# Substitutions in a minibinder against UPF0125 protein AUP74_00193

The target is UPF0125 protein AUP74_00193 from Gammaproteobacteria.

Target sequence: MTDIKTIEVEVVYALPHEQRLIKLLVKPGTTAKEALVRSGIPEEYEEVDAETARMGIFGQSLGTKGLATADQYVLQPGDRVEVYRPLIADPKEARKQRAEKARRQAQQKEG

Starting binder sequence: SEEAVRIVDELGLTIEDLEEIQETLTALFSERVERLESSGDPEAAMAAKYRRGDFPLLMQFLRQHLAEQ

Co-folded model of the target and the binder:
């Protein structure tokens, strides 16, 4: 039986008065979005939705300037995924995004 | 941070200004990372990568501050 190889990555979510930093061991081929899901940050912070969150790798925004999107970017050993706060100043839109997330999670509660 | 918020407010910076600053710093640190990797200084290159990642987190916080006003 061969050993399962893993790589070490980080996921960080910065708040005004704290940073939530999670260190993970993941399989090669793991994407930035998958690392965000495994970090638990979307469950801990209501405003973070793994399906819509914007992310970067060491300051380079995923899905821009030729970089793959978060659901396609394959992590490299030592990568740090930076989860950006949603820029939603409208309380109605923010509530809509949280409701959509809750609906998806309720749909998957026994999966 | 509180100090960064105070500076942004005192200088009258806009969201557009913060976006330009972030883009400039990202480009600067990308050049620095490339140079440090080429010169065989992996610890300094890694530090530069973390710095490159930290600026957007700060700028995002500052943009949120401006949007809430």
């Amino acid at each position: 039986m061969t050993d399962i190889k893993t790589i070490e990555v980080e996921v960080v979510y910065a708040l005004p008065h704290e940073q939530r930093l999670i260190k993970l061991l993941v399989k090669p081929g793991t994407t930035a979005k998958e690392a965000l899901v495994r970090s638990g940050i979307p469950e801990e912070y209501e405003e973070v939705d793994a399906e819509t969150a914007r992310m970067g790798i060491f300051g380079q925004s995923l899905g821009t300037k030729g970089l793959a999107t978060a659901d396609q970017y394959v992590l490299q050993p030592g990568d740090r995924v930076e989860v950006y706060r949603p820029l939603i100043a409208d309380p109605k839109e923010a509530r809509k995004q949280r409701a959509e997330k809750a609906r998806r999670q309720a749909q998957q509660k026994e999966g | 941070s509180e100090e960064a918020v105070r500076i942004v407010d005192e200088l009258g910076l806009t969201i557009e200004d913060l976006e330009e600053i972030q883009e400039t710093l990202t480009a600067l640190f990308s050049e620095r990372v490339e140079r440090l990797e080429s010169s065989g200084d992996p610890e300094a290159a890694m530090a530069a990568k973390y710095r490159r990642g930290d600026f957007p987190l700060l700028m995002q916080f500052l943009r949120q501050h401006l949007a809430e006003q």

All structures here are computed models, and the binding outcomes drawn from them are predictions, not measurements.

## 1. M46E

Met46, on the binder's third helix, rests against the target's Phe58. Replacing it with glutamate is predicted to destabilize the complex. Glu46 finds no lasting partner, probably because a carboxylate covers an aromatic ring less well than nonpolar methionine does. The starting design remains the parent, the best design so far, on which the next variant is built.

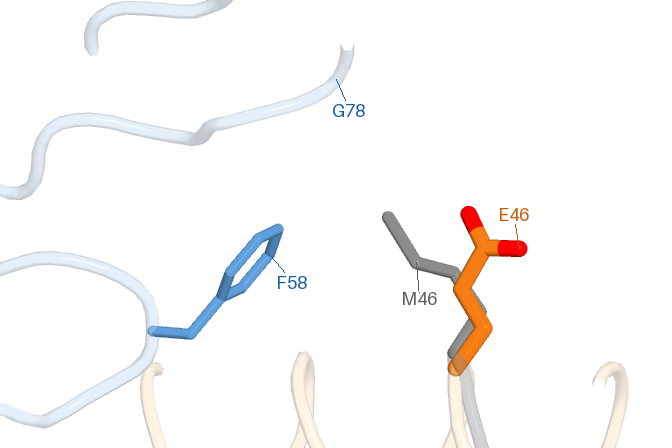
M46E beside target Phe58 and Gly78, with the old side chain gray, the new one orange and target residues blue. The close-ups each come from a single predicted structure, whose polar contacts are dashed; some don't hold up in repeat predictions, and the text doesn't count them.

## 2. Y50V

The binder's Tyr50 hydrogen-bonds to target Glu10 and lies against Phe58 and Arg80. With valine here, computed binding goes down. Of those target residues, Val50 reaches only Phe58, which suggests that a short, branched side chain cannot span the surface an aromatic ring covers. Tyrosine stays.

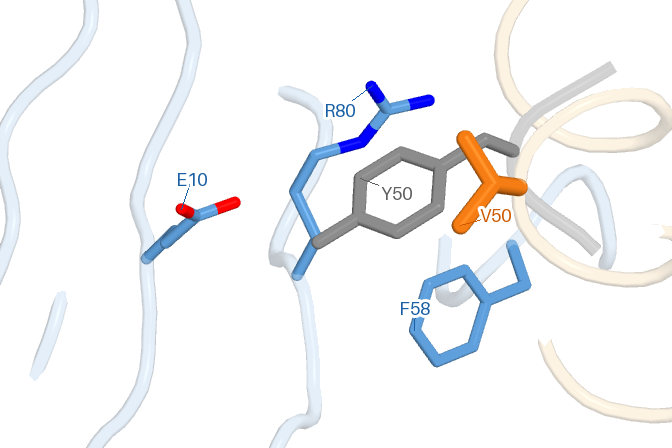
Y50V with target Glu10, Phe58 and Arg80.

## 3. Y50F, P56Y, R63H

This variant removes the Tyr50 hydroxyl, replaces Pro56, which touches target Gly59 and Tyr84, and changes Arg63, which has no stable contact. Predicted binding is about the same, and the parent is kept.

Phe50 loses the bond to target Glu10 but still covers Phe58 and Arg80. Tyr56 keeps proline's partners and adds target Ser61, while His63 grazes target Leu87. Binder Gln60 trades target Arg85 for Arg54, and binder Gln64 now meets Arg85. The ring at position 50 may matter more than its hydroxyl, though the other substitutions could mask a loss.

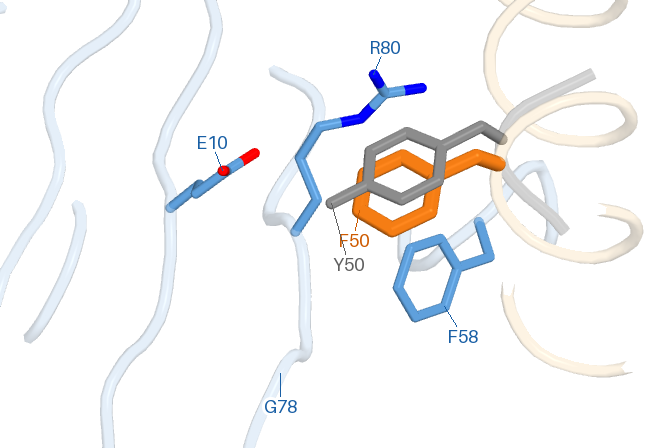
Y50F with target Glu10, Phe58, Gly78 and Arg80.

## 4. R52H, L57Y, Q60V

Binder Arg52 hydrogen-bonds to the target's Gln60 and Phe58 backbone, and Leu57 sits against target Ala14, Glu82 and Tyr84. The binder's own Gln60 contacts target Tyr84 and Arg85, bonding to the latter's backbone. Substituting all three gives a far poorer predicted binder.

The variant cannot be placed reliably on the target. Histidine may be too short, tyrosine too bulky, and valine has no side-chain hydrogen bond to offer, but their effects cannot be separated.

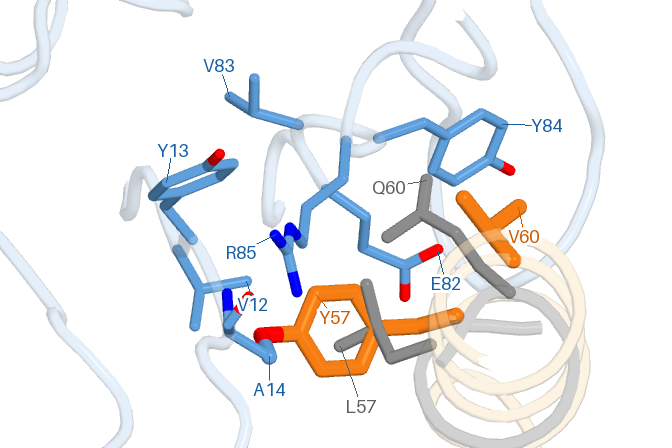
L57Y and Q60V with target Ala14, Glu82, Tyr84, Arg85 and their neighbors.

## 5. G53V

The binder's Gly53 makes only glancing contact with target Phe58, Gly59, Arg80 and Glu82. Predicted binding is much weaker with valine, and no dependable binding arrangement emerges. Glycine's lack of a side chain probably lets the helix approach the target closely, where a branched group would collide. A residue can matter without making substantial contacts.

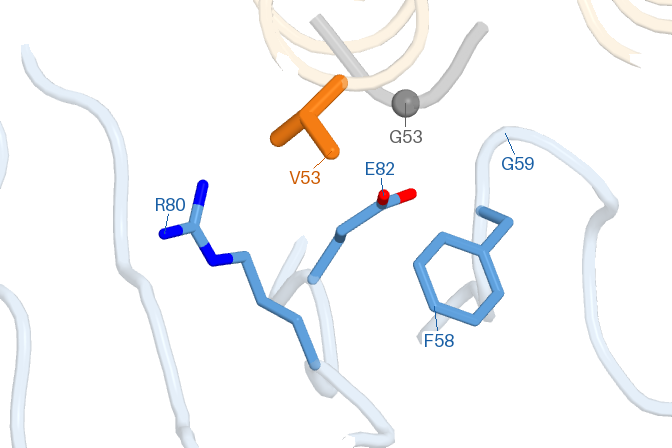
G53V among target Phe58, Gly59, Arg80 and Glu82.

## 6. Y50F, G53N, A67G

Tyr50 loses the hydroxyl that bonds to target Glu10, the close-lying Gly53 becomes asparagine, and Ala67, with no regular partner, becomes glycine. Computed binding falls sharply, and the binder's position becomes uncertain. Crowding at position 53 would agree with G53V, although Gly67 could also loosen the helix.

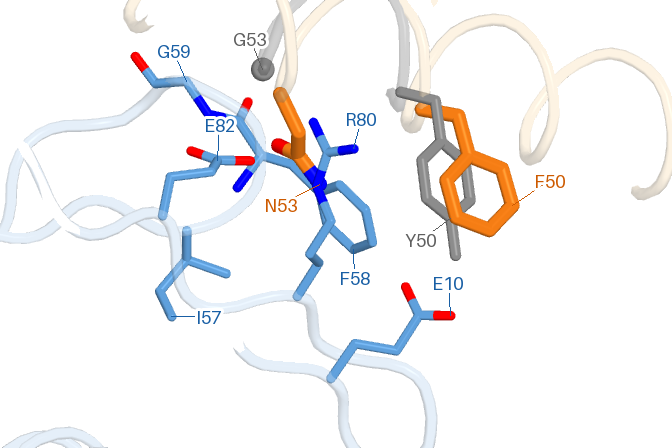
G53N and Y50F laid onto the parent's pose, near target Glu10, Phe58, Gly59, Arg80 and Glu82.

## 7. F61L

Phe61 of the binder leans on target Pro16. Leucine in its place is predicted to stabilize the complex. Leu61 keeps that contact and adds target Ala14 and Leu15, while binder Gln64 gains a hydrogen bond to target Arg85. The smaller aliphatic side chain seems to fit this nonpolar patch better than a flat, rigid ring. This variant becomes the parent.

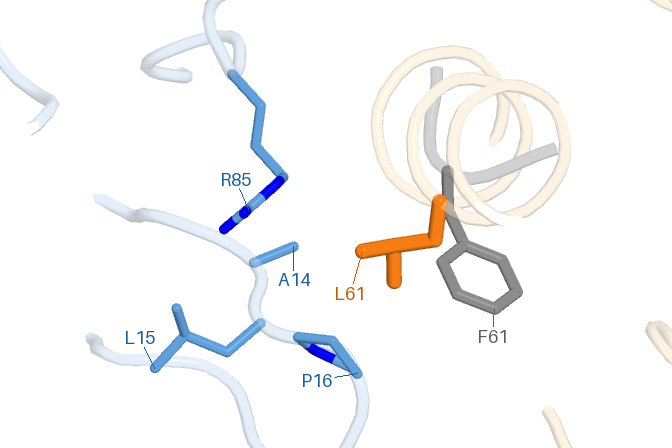
F61L with target Ala14, Leu15, Pro16 and Arg85.

## 8. Q60N

In the new parent, binder Gln60 touches target Tyr84 and bonds to the Arg85 backbone. Shortening it to asparagine leaves computed binding essentially unchanged. Asn60 preserves both interactions and also nestles against Arg85, but binder Gln64 loses its bond to that residue. Gain and loss may cancel, and the substitution is not adopted here.

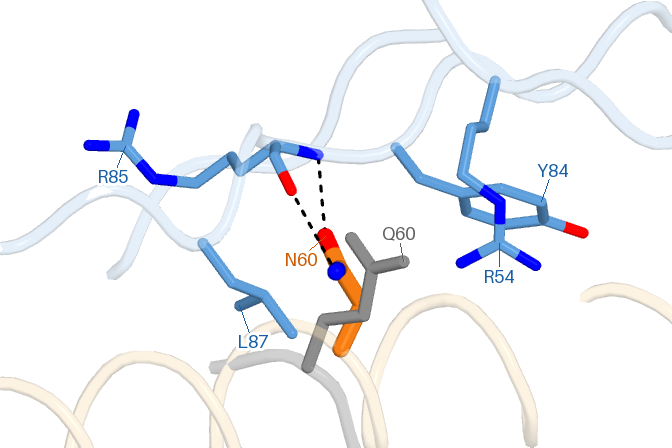
Q60N with target Arg54, Tyr84, Arg85 and Leu87.

## 9. D54L

Binder Asp54 forms a salt bridge with target Arg80. Leucine is predicted to destabilize the complex severely. Leu54 has no persistent contact, and binder Tyr50 also loses its bond to target Glu10. Besides supplying attraction, the charge pair may hold the neighboring polar groups in position.

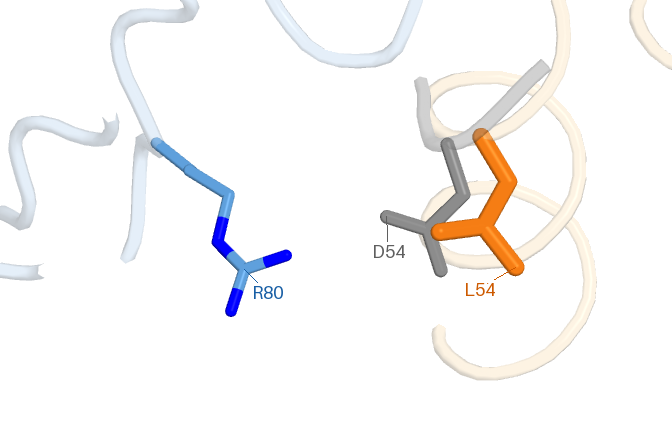
D54L beside target Arg80.

## 10. A48V, Q60N, Q64V

Q60N returns beside target Tyr84, joined by valines in place of Ala48, which has no settled contact, and Gln64, which hydrogen-bonds to target Arg85. The result is a better predicted binder, and all three substitutions carry forward.

Val48 stays off the target, and Asn60 behaves as before. Val64 lies against target Arg85 and Leu87, and binder Leu61 now reaches Arg85 too. Since Q60N alone is neutral, nonpolar packing by Val64 is a plausible source of the gain, but no variant isolates it.

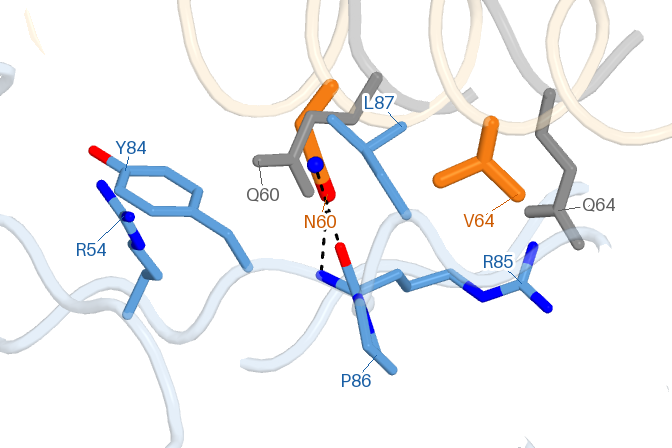
Q60N and Q64V with target Tyr84, Arg85, Pro86 and Leu87.

## 11. Y50R, N60Q, V64Q

Arginine replaces Tyr50 at target Glu10, Phe58 and Arg80, while Asn60 and Val64, both against target Arg85, revert to glutamine. Predicted binding is weaker than the parent's.

Arg50 forms a salt bridge with Glu10, still touches Phe58 and bonds to Arg80 through its own backbone, but it also brings positive charge close to that arginine. Gln64 exchanges valine's packing for a hydrogen bond, and binder Leu61 loses target Ala14 and Arg85. Repulsion, lost packing or both could be responsible.

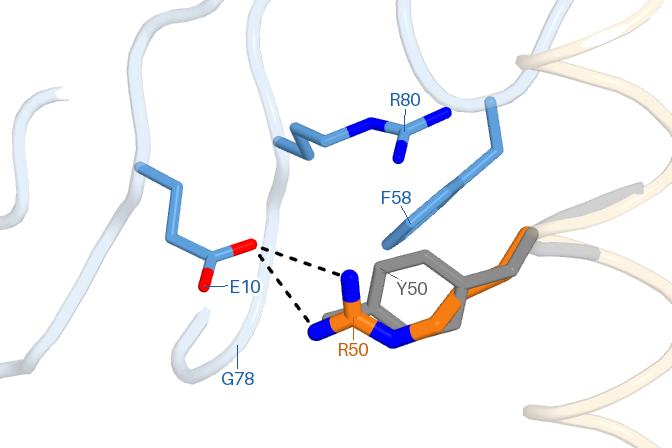
Y50R with target Glu10, Phe58, Gly78 and Arg80.

## 12. G53V, L61Y, A67Y

Three binder residues grow: Gly53, near target Phe58 and Gly59; Leu61, against target Ala14, Leu15, Pro16 and Arg85; and Ala67, which skims target Leu87 and Ala89. Computed binding drops steeply, leaving no trustworthy model of the contacts. G53V has a similar effect alone, so this variant says little about either tyrosine.

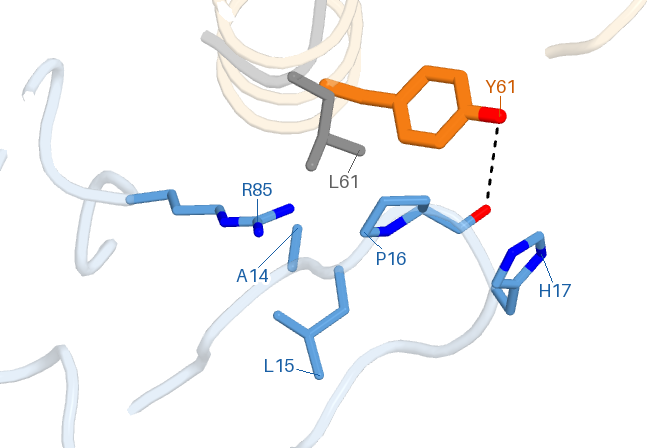
L61Y with target Ala14, Leu15, Pro16, His17 and Arg85.

## 13. Y50K, D54H, E68G

Tyr50 and Asp54, which both engage target Arg80, change along with Glu68, which brushes target Arg85 and Ala89. This variant is a much poorer predicted binder.

Lys50 makes only a backbone hydrogen bond to Arg80, His54 scarcely reaches that residue, and Gly68 has no regular contact. Losing the aromatic packing and the salt bridge together is a likely cause, in line with Y50V and D54L.

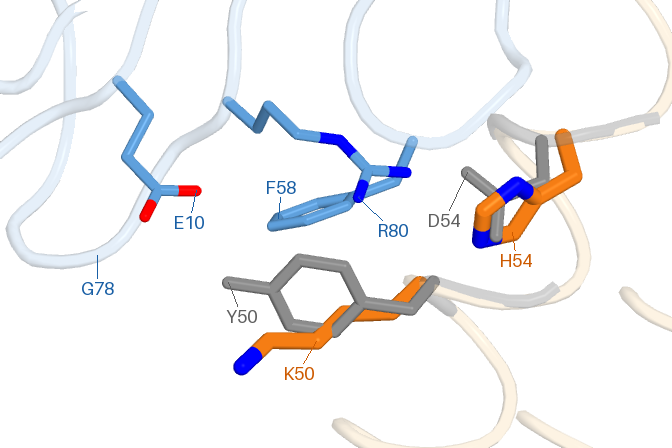
Y50K and D54H with target Glu10, Phe58, Gly78 and Arg80.

## 14. L57S

Binder Leu57 fits against target Ala14, Glu82 and Tyr84. With serine, predicted binding is far weaker, and the binder has no well-defined placement. A small polar side chain presumably leaves a gap in the middle of the interface, pointing to leucine as a hydrophobic anchor.

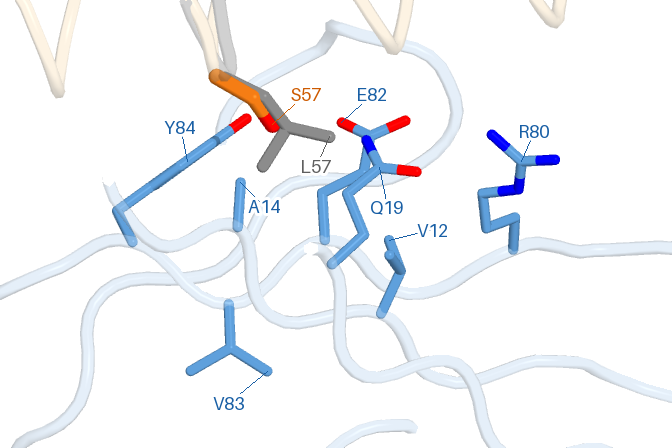
L57S with target Val12, Ala14, Glu82, Tyr84 and nearby residues.

## 15. L25M, E34R, E68R

Leu25 and Glu34, on the binder's second helix, have no sustained target contact, while Glu68 lightly touches target Arg85 and Ala89. Computed binding goes up with these substitutions, and the variant becomes the parent.

Met25 and Arg34 remain unengaged. Arg68 forms a salt bridge with target Glu47, hydrogen-bonds to the backbone of Pro86 and Leu87, and rests on Ala89. These gains appear to outweigh its closeness to the target's positive Arg85, which binder Leu61 no longer touches. Arg68 offers the most direct explanation, though the other substitutions may contribute indirectly.

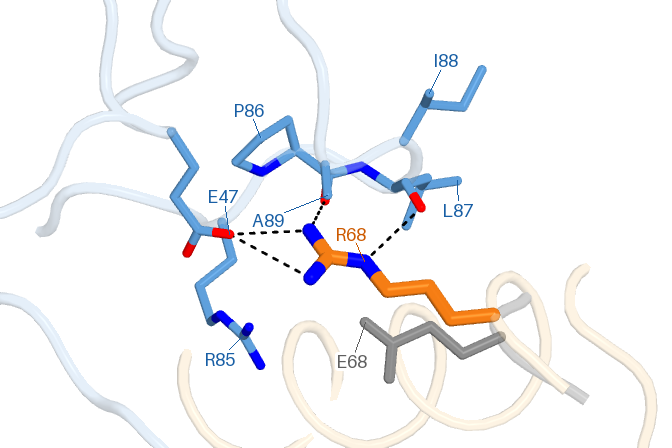
E68R with target Glu47 and the loop from Arg85 to Ala89.

## 16. E2D, N60I, L61I

Glu2, on the binder's first helix, touches target His17. Asn60 contacts target Tyr84 and bonds to the Arg85 backbone, and Leu61 covers target Ala14 to Pro16. Together, the substitutions are predicted to destabilize the complex greatly.

Asp2 hardly reaches His17, and Ile60 keeps only packing against Arg85, whereas Ile61 retains leucine's partners. Further along, binder Ala67 leaves target Leu87, and Arg68 loses its links to target Glu47 and Pro86. Removing the amide at position 60 may let the helix end shift, though that substitution is not tested alone.

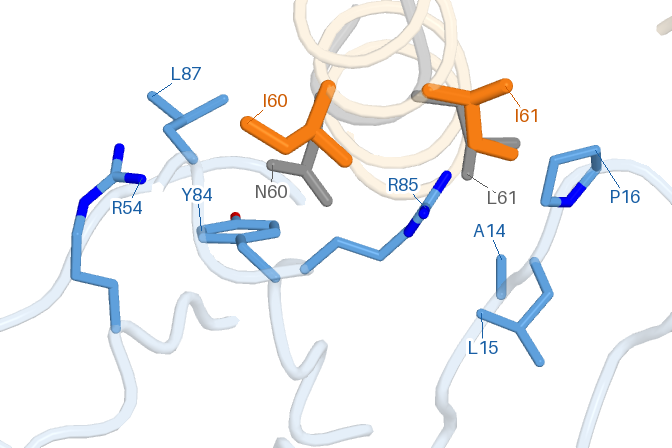
L61I and N60I with target Ala14, Leu15, Pro16, Tyr84 and Arg85.

## 17. D54Y

Tyrosine replaces binder Asp54, the salt-bridge partner of target Arg80. Predicted binding weakens. Tyr54 hydrogen-bonds to Arg80 and lies along it, which may explain why the penalty is milder than for leucine in an earlier parent. A neutral partner still seems inferior to a negative one, and aspartate stays.

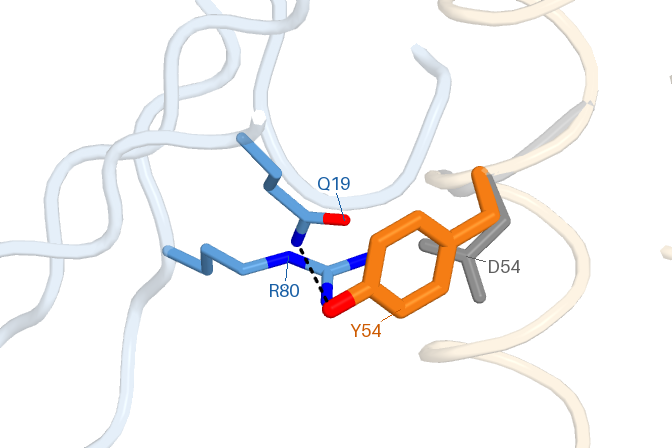
D54Y with target Gln19 and Arg80.

## 18. S30Y, G53L, R63V

Binder Ser30 has no consistent target contact, Gly53 lies close to target Phe58 and Gly59, and Arg63 just reaches target Leu87. Computed binding is far lower for this variant, and its contacts cannot be assigned with confidence. Crowding by Leu53 would fit the other variants at that position, but the accompanying substitutions may share the blame. The parent is retained.

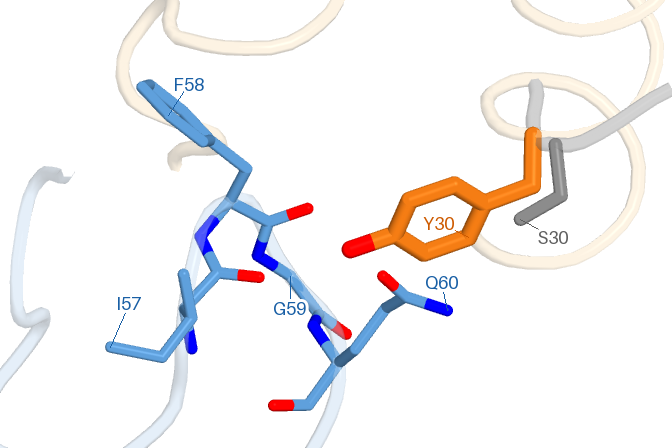
S30Y laid onto the parent's pose, with target Ile57, Phe58, Gly59 and Gln60.

## The final design

The best design is variant 15, a far better predicted binder than the starting design, with a confidently modeled interface. It carries L25M, E34R, A48V, Q60N, F61L, Q64V and E68R.

Final binder sequence: SEEAVRIVDELGLTIEDLEEIQETMTALFSERVRRLESSGDPEAAMAVKYRRGDFPLLMNLLRVHLARQ

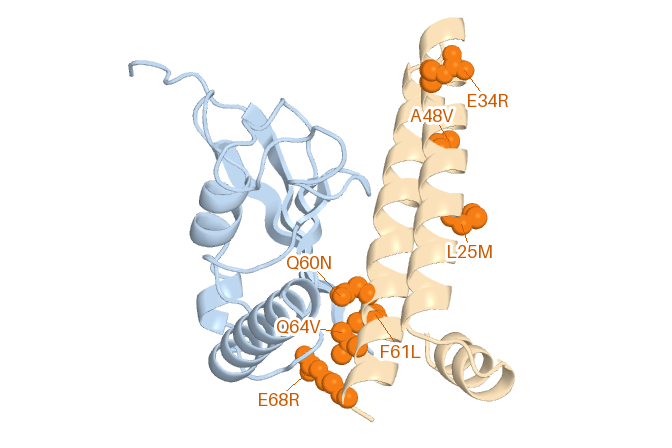
The final complex, with the target pale blue, the binder pale orange and side chains that differ from the start as orange spheres.

## What this target wants from a binder

The predictions favor an interface carried by the binder's third helix. Single substitutions give the firmest support: nonpolar methionine at 46 and an aromatic ring at 50 against target Phe58, glycine at 53 for close approach, and aspartate at 54 opposite target Arg80. They also favor leucine at 57, against target Val12, Ala14, Glu82 and Tyr84, and at 61, against target Ala14 to Pro16.

Combined substitutions suggest, less firmly, an amide at 60 for the target's Arg85 backbone, a small hydrophobic residue at 64 for target Leu87, and arginine at 68 for target Glu47 and the nearby loop backbone. Binder Arg52, which bonds to target Phe58 and Gln60, is never changed alone, and the salt bridge from binder Glu23 to target Lys65 is untested.

The predictions argue against adding bulk at 53, removing the charge at 54, putting a small polar residue at 57, giving up the ring at 50, or placing an acid at 46.